A lysine on one strand of the target stands out from the largely nonpolar site beside it. The target is the thioredoxin domain of chloroplastic Thioredoxin-like 1-2 from Arabidopsis thaliana, paired with an 89-residue minibinder.

Target sequence: ANHLVDSLLNAGDRLVVLDFYSPGCGGCKSLHPKICQLAETNPNVMFLKVNQEELRTMCHGLNVHVLPFFKFYRGAEGKVCSFSCTIATINKFKKALDKHGS

Starting binder: MSSKSIFKFLREVAKESDGLTIEEMIKLVEKKGKELSPNSKIKVSSESGEDYAKVTLEIGNIIFDFFVEKDKKTKKLRLVAYEPRKKKN

Folding the sequences together gives this model.
Amino acid sequence: ANHLVDSLLNAGDRLVVLDFYSPGCGGCKSLHPKICQLAETNPNVMFLKVNQEELRTMCHGLNVHVLPFFKFYRGAEGKVCSFSCTIATINKFKKALDKHGS
Amino acid sequence: MSSKSIFKFLREVAKESDGLTIEEMIKLVEKKGKELSPNSKIKVSSESGEDYAKVTLEIGNIIFDFFVEKDKKTKKLRLVAYEPRKKKN
């Protein structure tokens, strides 16, 4: 089982980015190097990958219906935004990081 | 509600929910919610499937979804994740 709850609790007030993916998702593969680059430049942000195939029931309950999909959580405020994006729309991701990331 | 008190609430739910049945978890969440915000109206609901459940606490203008795995044989729960969120508009 995935112990996502422990990671969420350990993040405290830090921004947490949940990155929903599956192994067969081409858009997820294309976006992955850019997400890694953003993670390296935002070390105070916790990036967590969630494999939709391993947590299918939970992802259904979370209304994750398209991949790649991202949810941003901030401490006790909880979910502060969510969206899908592609390489072409990566600025959406960067804006979310700027808005919520400190 | 302070950020510190919300994290205390979340840690207590995560720790104390392990191995509970859905009925026991609903009672736990209701109890902990009242401790978190005694003056707020509280509503606890749940959805349960074959191998999962979701327990939802509505308290003031905040909603907490608790996502749990359910053992098919024993019906005992293990908390996997939570999602705090604000009520819509």

All structures and effects come from comparing computed models, not from measurement. At the start, the binder's fourth strand runs from target Leu4 and Val5 across to that lysine, Lys71, while its first helix meets target Leu9 and Ala76.

Trial 1. Owing to Val80Gln, in the fourth strand, the predicted complex strengthens. Both side chains rest on target Met58, but the backbone hydrogen bond to target Val5 disappears. Binder Glu83 picks up target Lys79, while binder Ala81 leaves target Leu4. These mixed changes do not clearly explain the gain. Gln80 is carried forward.

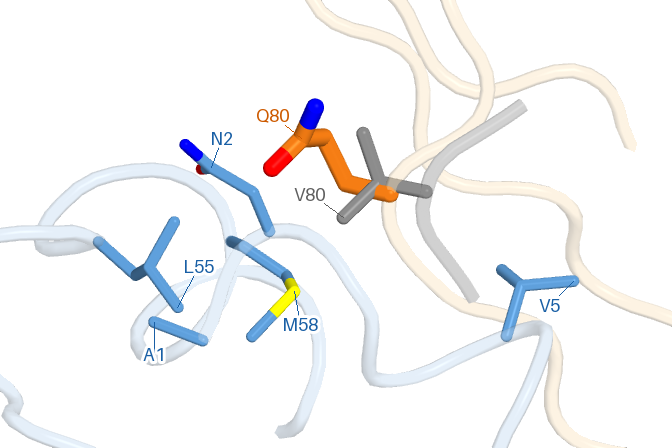
Val80Gln, with the old side chain gray, the new one orange, and target residues including Val5 and Met58 blue. Each close-up shows one of several predicted models, with close polar atoms joined by dashes; the text goes by what most predictions agree on, which may be fewer bonds.

Trial 2. In modelled binding, the neighboring Ala81Trp variant is impaired. Alanine touches only target Met58; tryptophan adds Leu4, Leu8, Leu18, Leu62 and Tyr73, hydrogen-bonding to the last. However, binder Glu83 and Pro84 lose their hold on target Lys79, suggesting that the rigid ring displaces the strand. Ala81 stays.

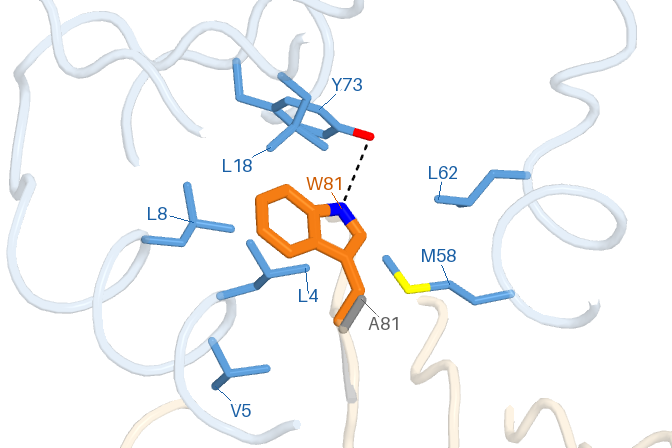
Ala81Trp among target Leu4, Leu8, Leu18, Met58, Leu62 and Tyr73.

Trial 3. If the fourth strand takes Tyr82Phe, the complex is expected to form more readily. Either ring lies against target Val5, Leu8 and Leu9, and binder Arg85 now reaches target Lys79. This nonpolar patch plausibly prefers a ring without a hydroxyl. Phe82 joins the running best.

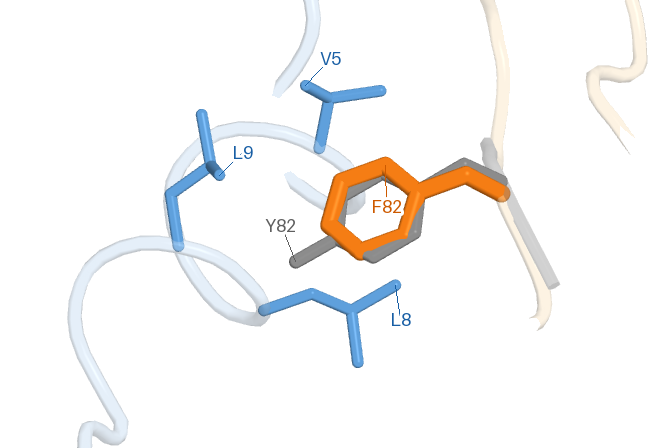
Tyr82Phe with target Val5, Leu8 and Leu9.

Trial 4. Predicted binding after Phe7Ile, in the first helix, is far worse than that of the running best. Phenylalanine covers target Gly12, Gly75 and Ala76, whereas isoleucine only grazes the last two. Such small residues leave backbone exposed, which probably suits a broad ring better than a short, branched chain. Phe7 stays.

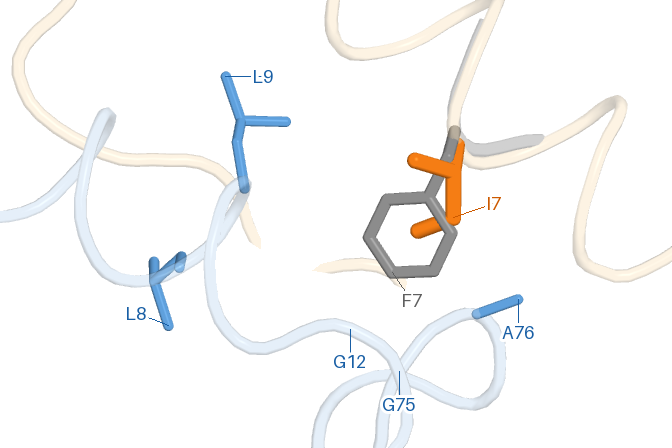
Phe7Ile near target Gly12, Gly75 and Ala76.

Trial 5. Modelling suggests that with Ala81Met, in the fourth strand, the binder gains a great deal of affinity. Where alanine meets only target Met58, methionine also reaches Leu4, Leu8, Leu18, Leu62 and Tyr73. Tryptophan reaches the same set, but methionine costs no contacts elsewhere, so its flexible chain seems to fill the pocket without strain. The replacement is kept.

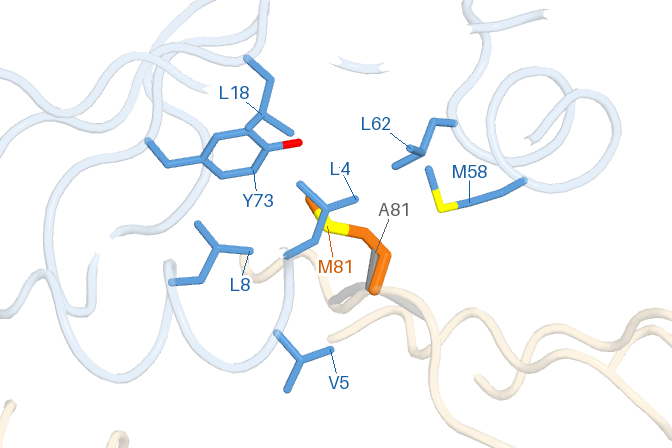
Ala81Met among target Leu4, Leu8, Leu18, Met58, Leu62 and Tyr73.

Trial 6. Owing to Phe82Ala, the modelled complex weakens sharply. The ring's packing against target Val5, Leu8 and Leu9 dwindles to a faint touch on the first two, and binder Met81 loses target Leu18 and Met58. New contacts elsewhere apparently cannot make up for the uncovered patch. Phe82 remains.

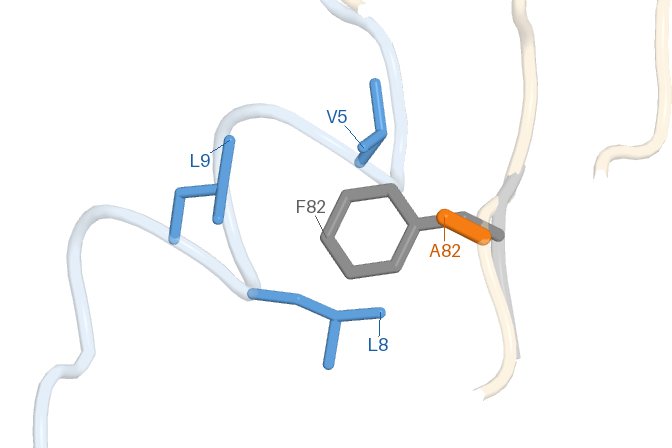
Phe82Ala beside target Val5, Leu8 and Leu9.

Trial 7. In predicted binding, the fourth-strand Leu79Met variant is essentially unchanged. Both side chains lean on target Val5, a contact that either nonpolar chain seems able to supply. The running best keeps Leu79.

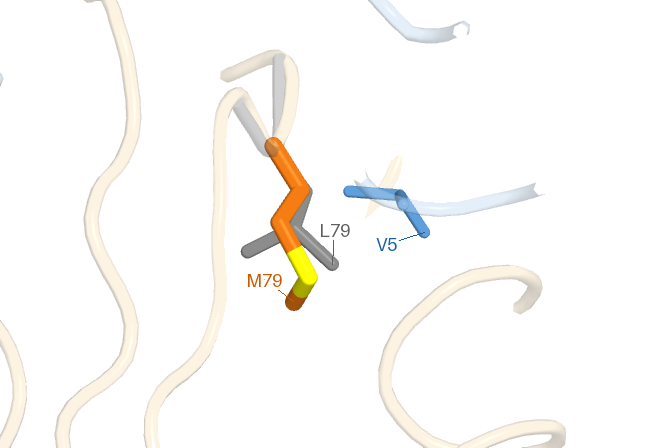
Leu79Met beside target Val5.

Trial 8. With Lys75Gly, earlier in the same strand, the complex is expected to form about as readily. Neither residue has a lasting contact with the target, which fits the lack of effect. Lys75 stays.

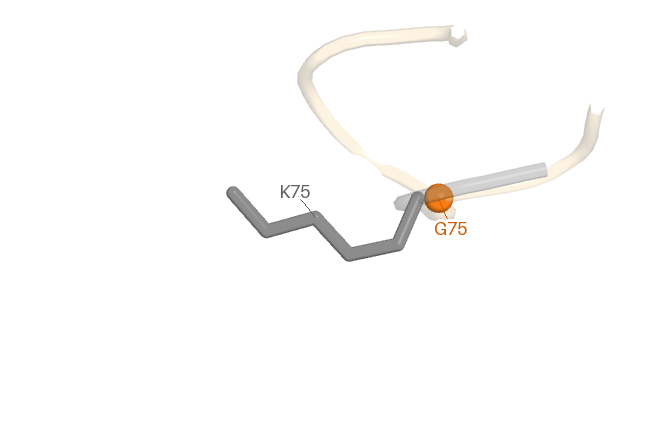
Lys75Gly, with no target residue close enough to draw.

Trial 9. Computed binding after Glu83Arg, in the fourth strand, falls far below that of the running best. Glutamate forms a salt bridge with target Lys71 and a hydrogen bond with target Tyr73. Arginine still lies against target Leu62 and Tyr73, but loses both polar bonds and the contact with target Lys79. The two lysines probably repel its positive charge. Glu83 remains.

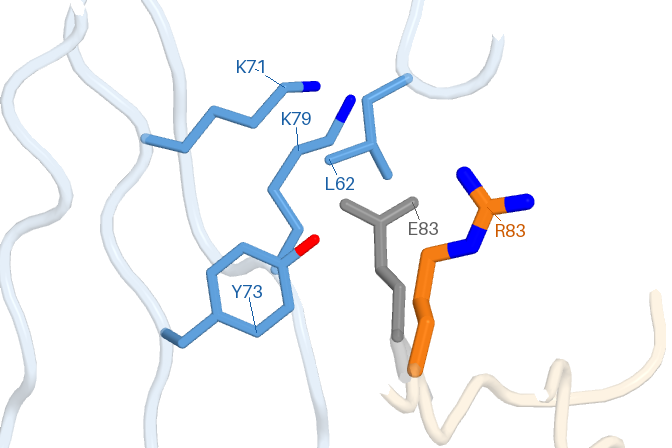
Glu83Arg with target Leu62, Lys71, Tyr73 and Lys79.

Trial 10. Modelling suggests that Leu10Val, in the first helix, costs much affinity. Leucine only brushes target Leu9 and valine sits against it, so direct contact does not explain the loss. Binder Met81 and Arg85 lose target Leu18 and Lys79, respectively. Valine, shorter and less suited to helices, may disturb the binder's own packing. Leu10 stays.

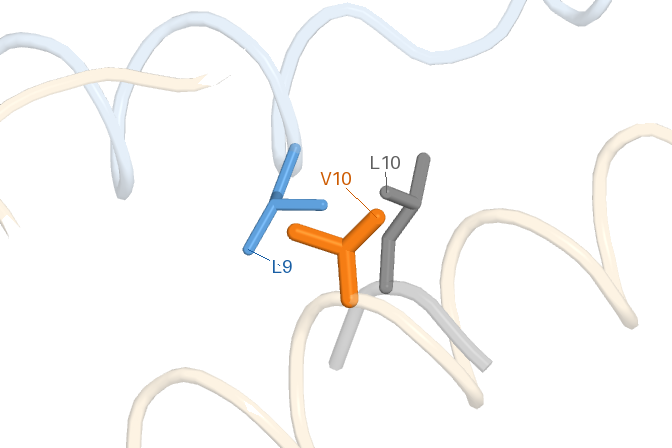
Leu10Val beside target Leu9.

Trial 11. With Arg11Leu, in the same helix, the predicted complex weakens. Arginine rests on target Leu9 and hydrogen-bonds to its backbone, while leucine hardly reaches it. The missing bond is a likely cause, and Arg11 is retained.

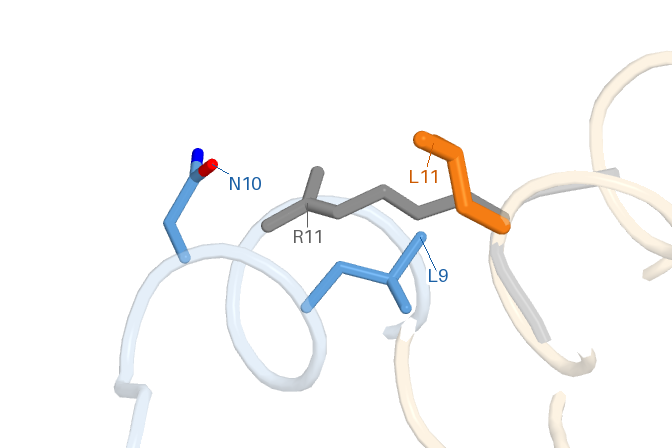
Arg11Leu near target Leu9 and Asn10.

Trial 12. As for computed binding, the Gly60Ala variant is about unchanged. This binder loop position makes no persistent target contact with or without the added methyl group. The replacement is not carried forward.

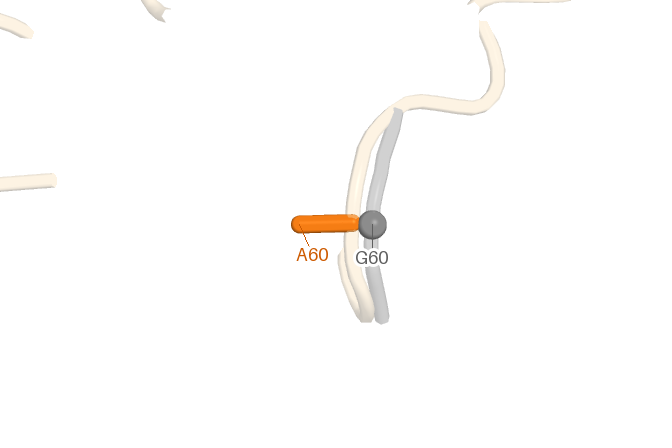
Gly60Ala, with no target residue within drawing range.

Trial 13. If the binder takes Phe82Pro, the complex is expected to form far less readily. Proline keeps target Val5 but gives up Leu8 and Leu9. Besides covering less of the patch, its constrained backbone may distort the fourth strand. Phe82 stays.

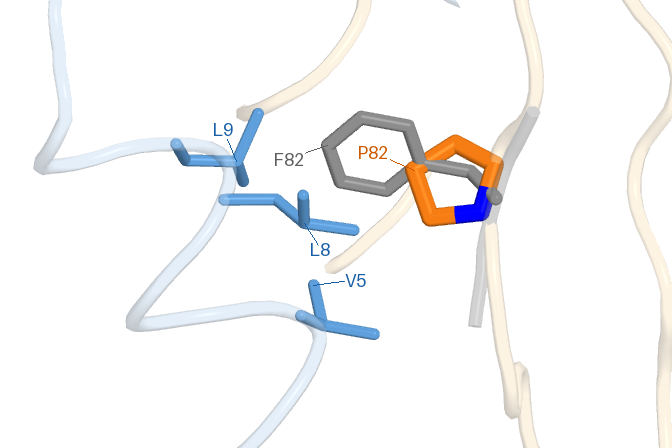
Phe82Pro with target Val5, Leu8 and Leu9.

Trial 14. Predicted binding after Phe67Tyr, in the third strand, is worse than that of the running best. Tyrosine keeps target Gly61 and Leu62, adding Met58 and a hydrogen bond to the Gly61 backbone. The cost of burying a hydroxyl, or binder Met81 slipping from target Leu18, may outweigh these additions. Phe67 remains.

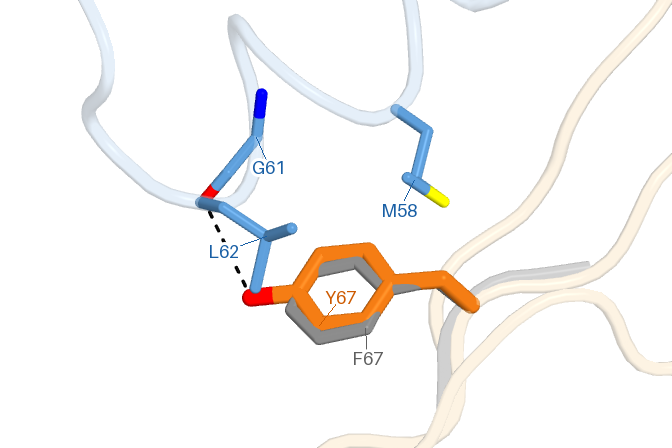
Phe67Tyr beside target Met58, Gly61 and Leu62.

Trial 15. Modelling suggests that the binder retains its affinity upon Phe82Met. Methionine loses target Leu8 but, unlike alanine or proline, still spans Val5 and Leu9. A large nonpolar side chain thus appears sufficient, aromatic or not. The running best keeps Phe82.

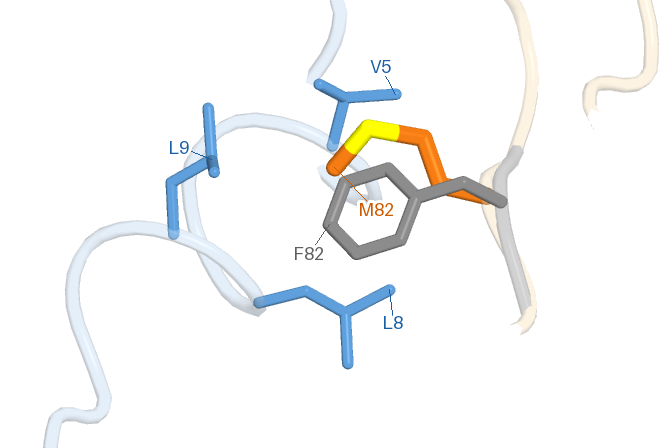
Phe82Met near target Val5, Leu8 and Leu9.

Trial 16. With Pro84Gln, late in the fourth strand, the predicted complex holds about as before. Both residues touch target Gly78 and share a backbone hydrogen bond with target Lys79. Glutamine also meets target Glu77 and bonds to the backbones of Gly75 and Ala76, perhaps only repaying the cost of ordering and desolvating it. Pro84 stays.

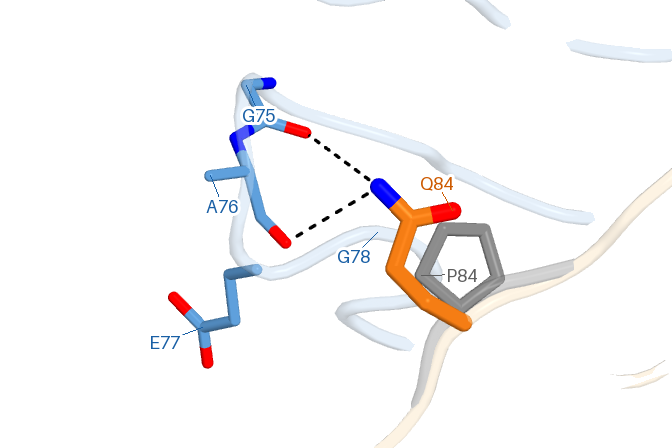
Pro84Gln with target Gly75, Ala76, Glu77 and Gly78.

Trial 17. In modelled binding, the first-helix Arg11Ile variant is impaired. Isoleucine maintains packing with target Leu9 but cannot bond to its backbone as arginine does. Together with the leucine result, this points to the hydrogen bond as the useful feature. Arg11 remains.

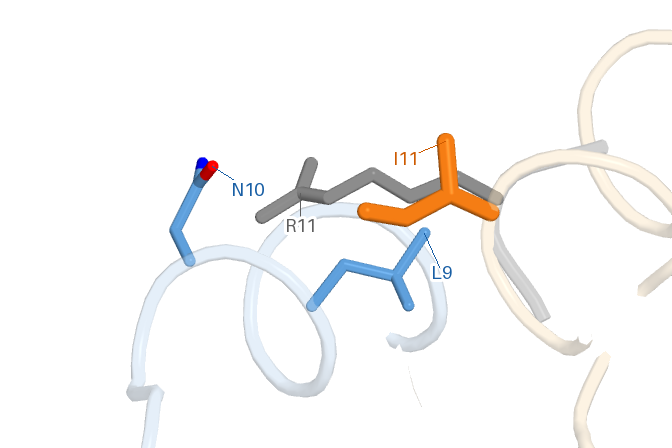
Arg11Ile beside target Leu9 and Asn10.

Trial 18. If the fourth strand takes Gln80Met, the complex is expected to form less readily. Glutamine now skims target Asn2, Leu4, Val5, Leu55 and Met58. Methionine settles on Asn2, and binder Met81 loses target Leu18. Since valine also trails glutamine, a polar residue may suit this spot, though the contacts leave the reason open. Gln80 stays.

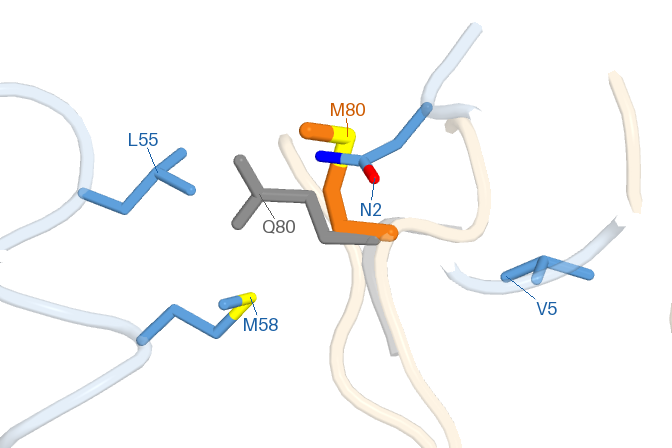
Gln80Met among target Asn2, Val5, Leu55 and Met58.

Trial 19. Predicted binding after Tyr52Gly, in the second strand, is on par with that of the running best. The ring's contacts with target Thr57 and Met58 vanish, while binder Gln80 moves onto Met58, possibly compensating. Tyr52 is retained.

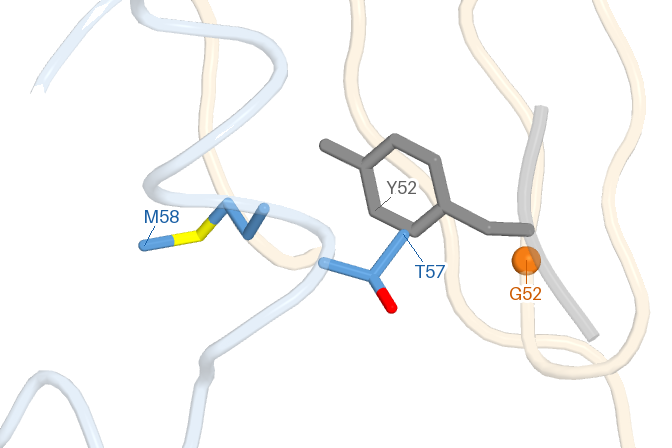
Tyr52Gly near target Thr57 and Met58.

The best design overall carries Val80Gln, Ala81Met and Tyr82Phe. It is predicted to bind far better than the start, and its interface is modelled with confidence.

Final binder: MSSKSIFKFLREVAKESDGLTIEEMIKLVEKKGKELSPNSKIKVSSESGEDYAKVTLEIGNIIFDFFVEKDKKTKKLRLQMFEPRKKKN

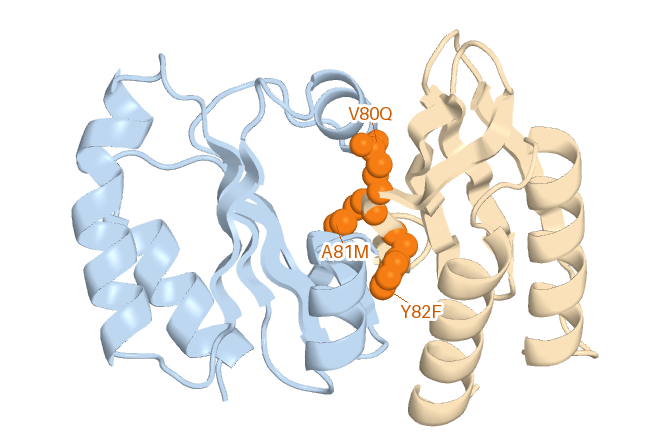
The whole final complex, with the target pale blue, the binder pale orange, and the side chains that differ from the start as orange spheres.

The predictions favor an interface centered on binder positions 81 to 83. Position 81 does best with a flexible nonpolar chain, methionine, in the pocket lined by target leucines, Met58 and Tyr73; alanine seems too small and tryptophan too bulky. Position 82 wants phenylalanine or methionine across target Val5 and Leu9, with tyrosine less favored and alanine or proline much less. Position 83 favors glutamate facing target Lys71 and Tyr73, and reversing its charge is costly.

Around this core, the models favor binder Phe7 over target Gly75 and Ala76, binder Arg11 bonded to the backbone of target Leu9, and glutamine at position 80. They argue against isoleucine at 7, valine at 10, aliphatic replacements at 11 and a hydroxyl on Phe67. Binder positions 52, 60, 75, 79 and 84 each tolerate the one replacement tried, and extra contacts alone do not ensure better predicted binding.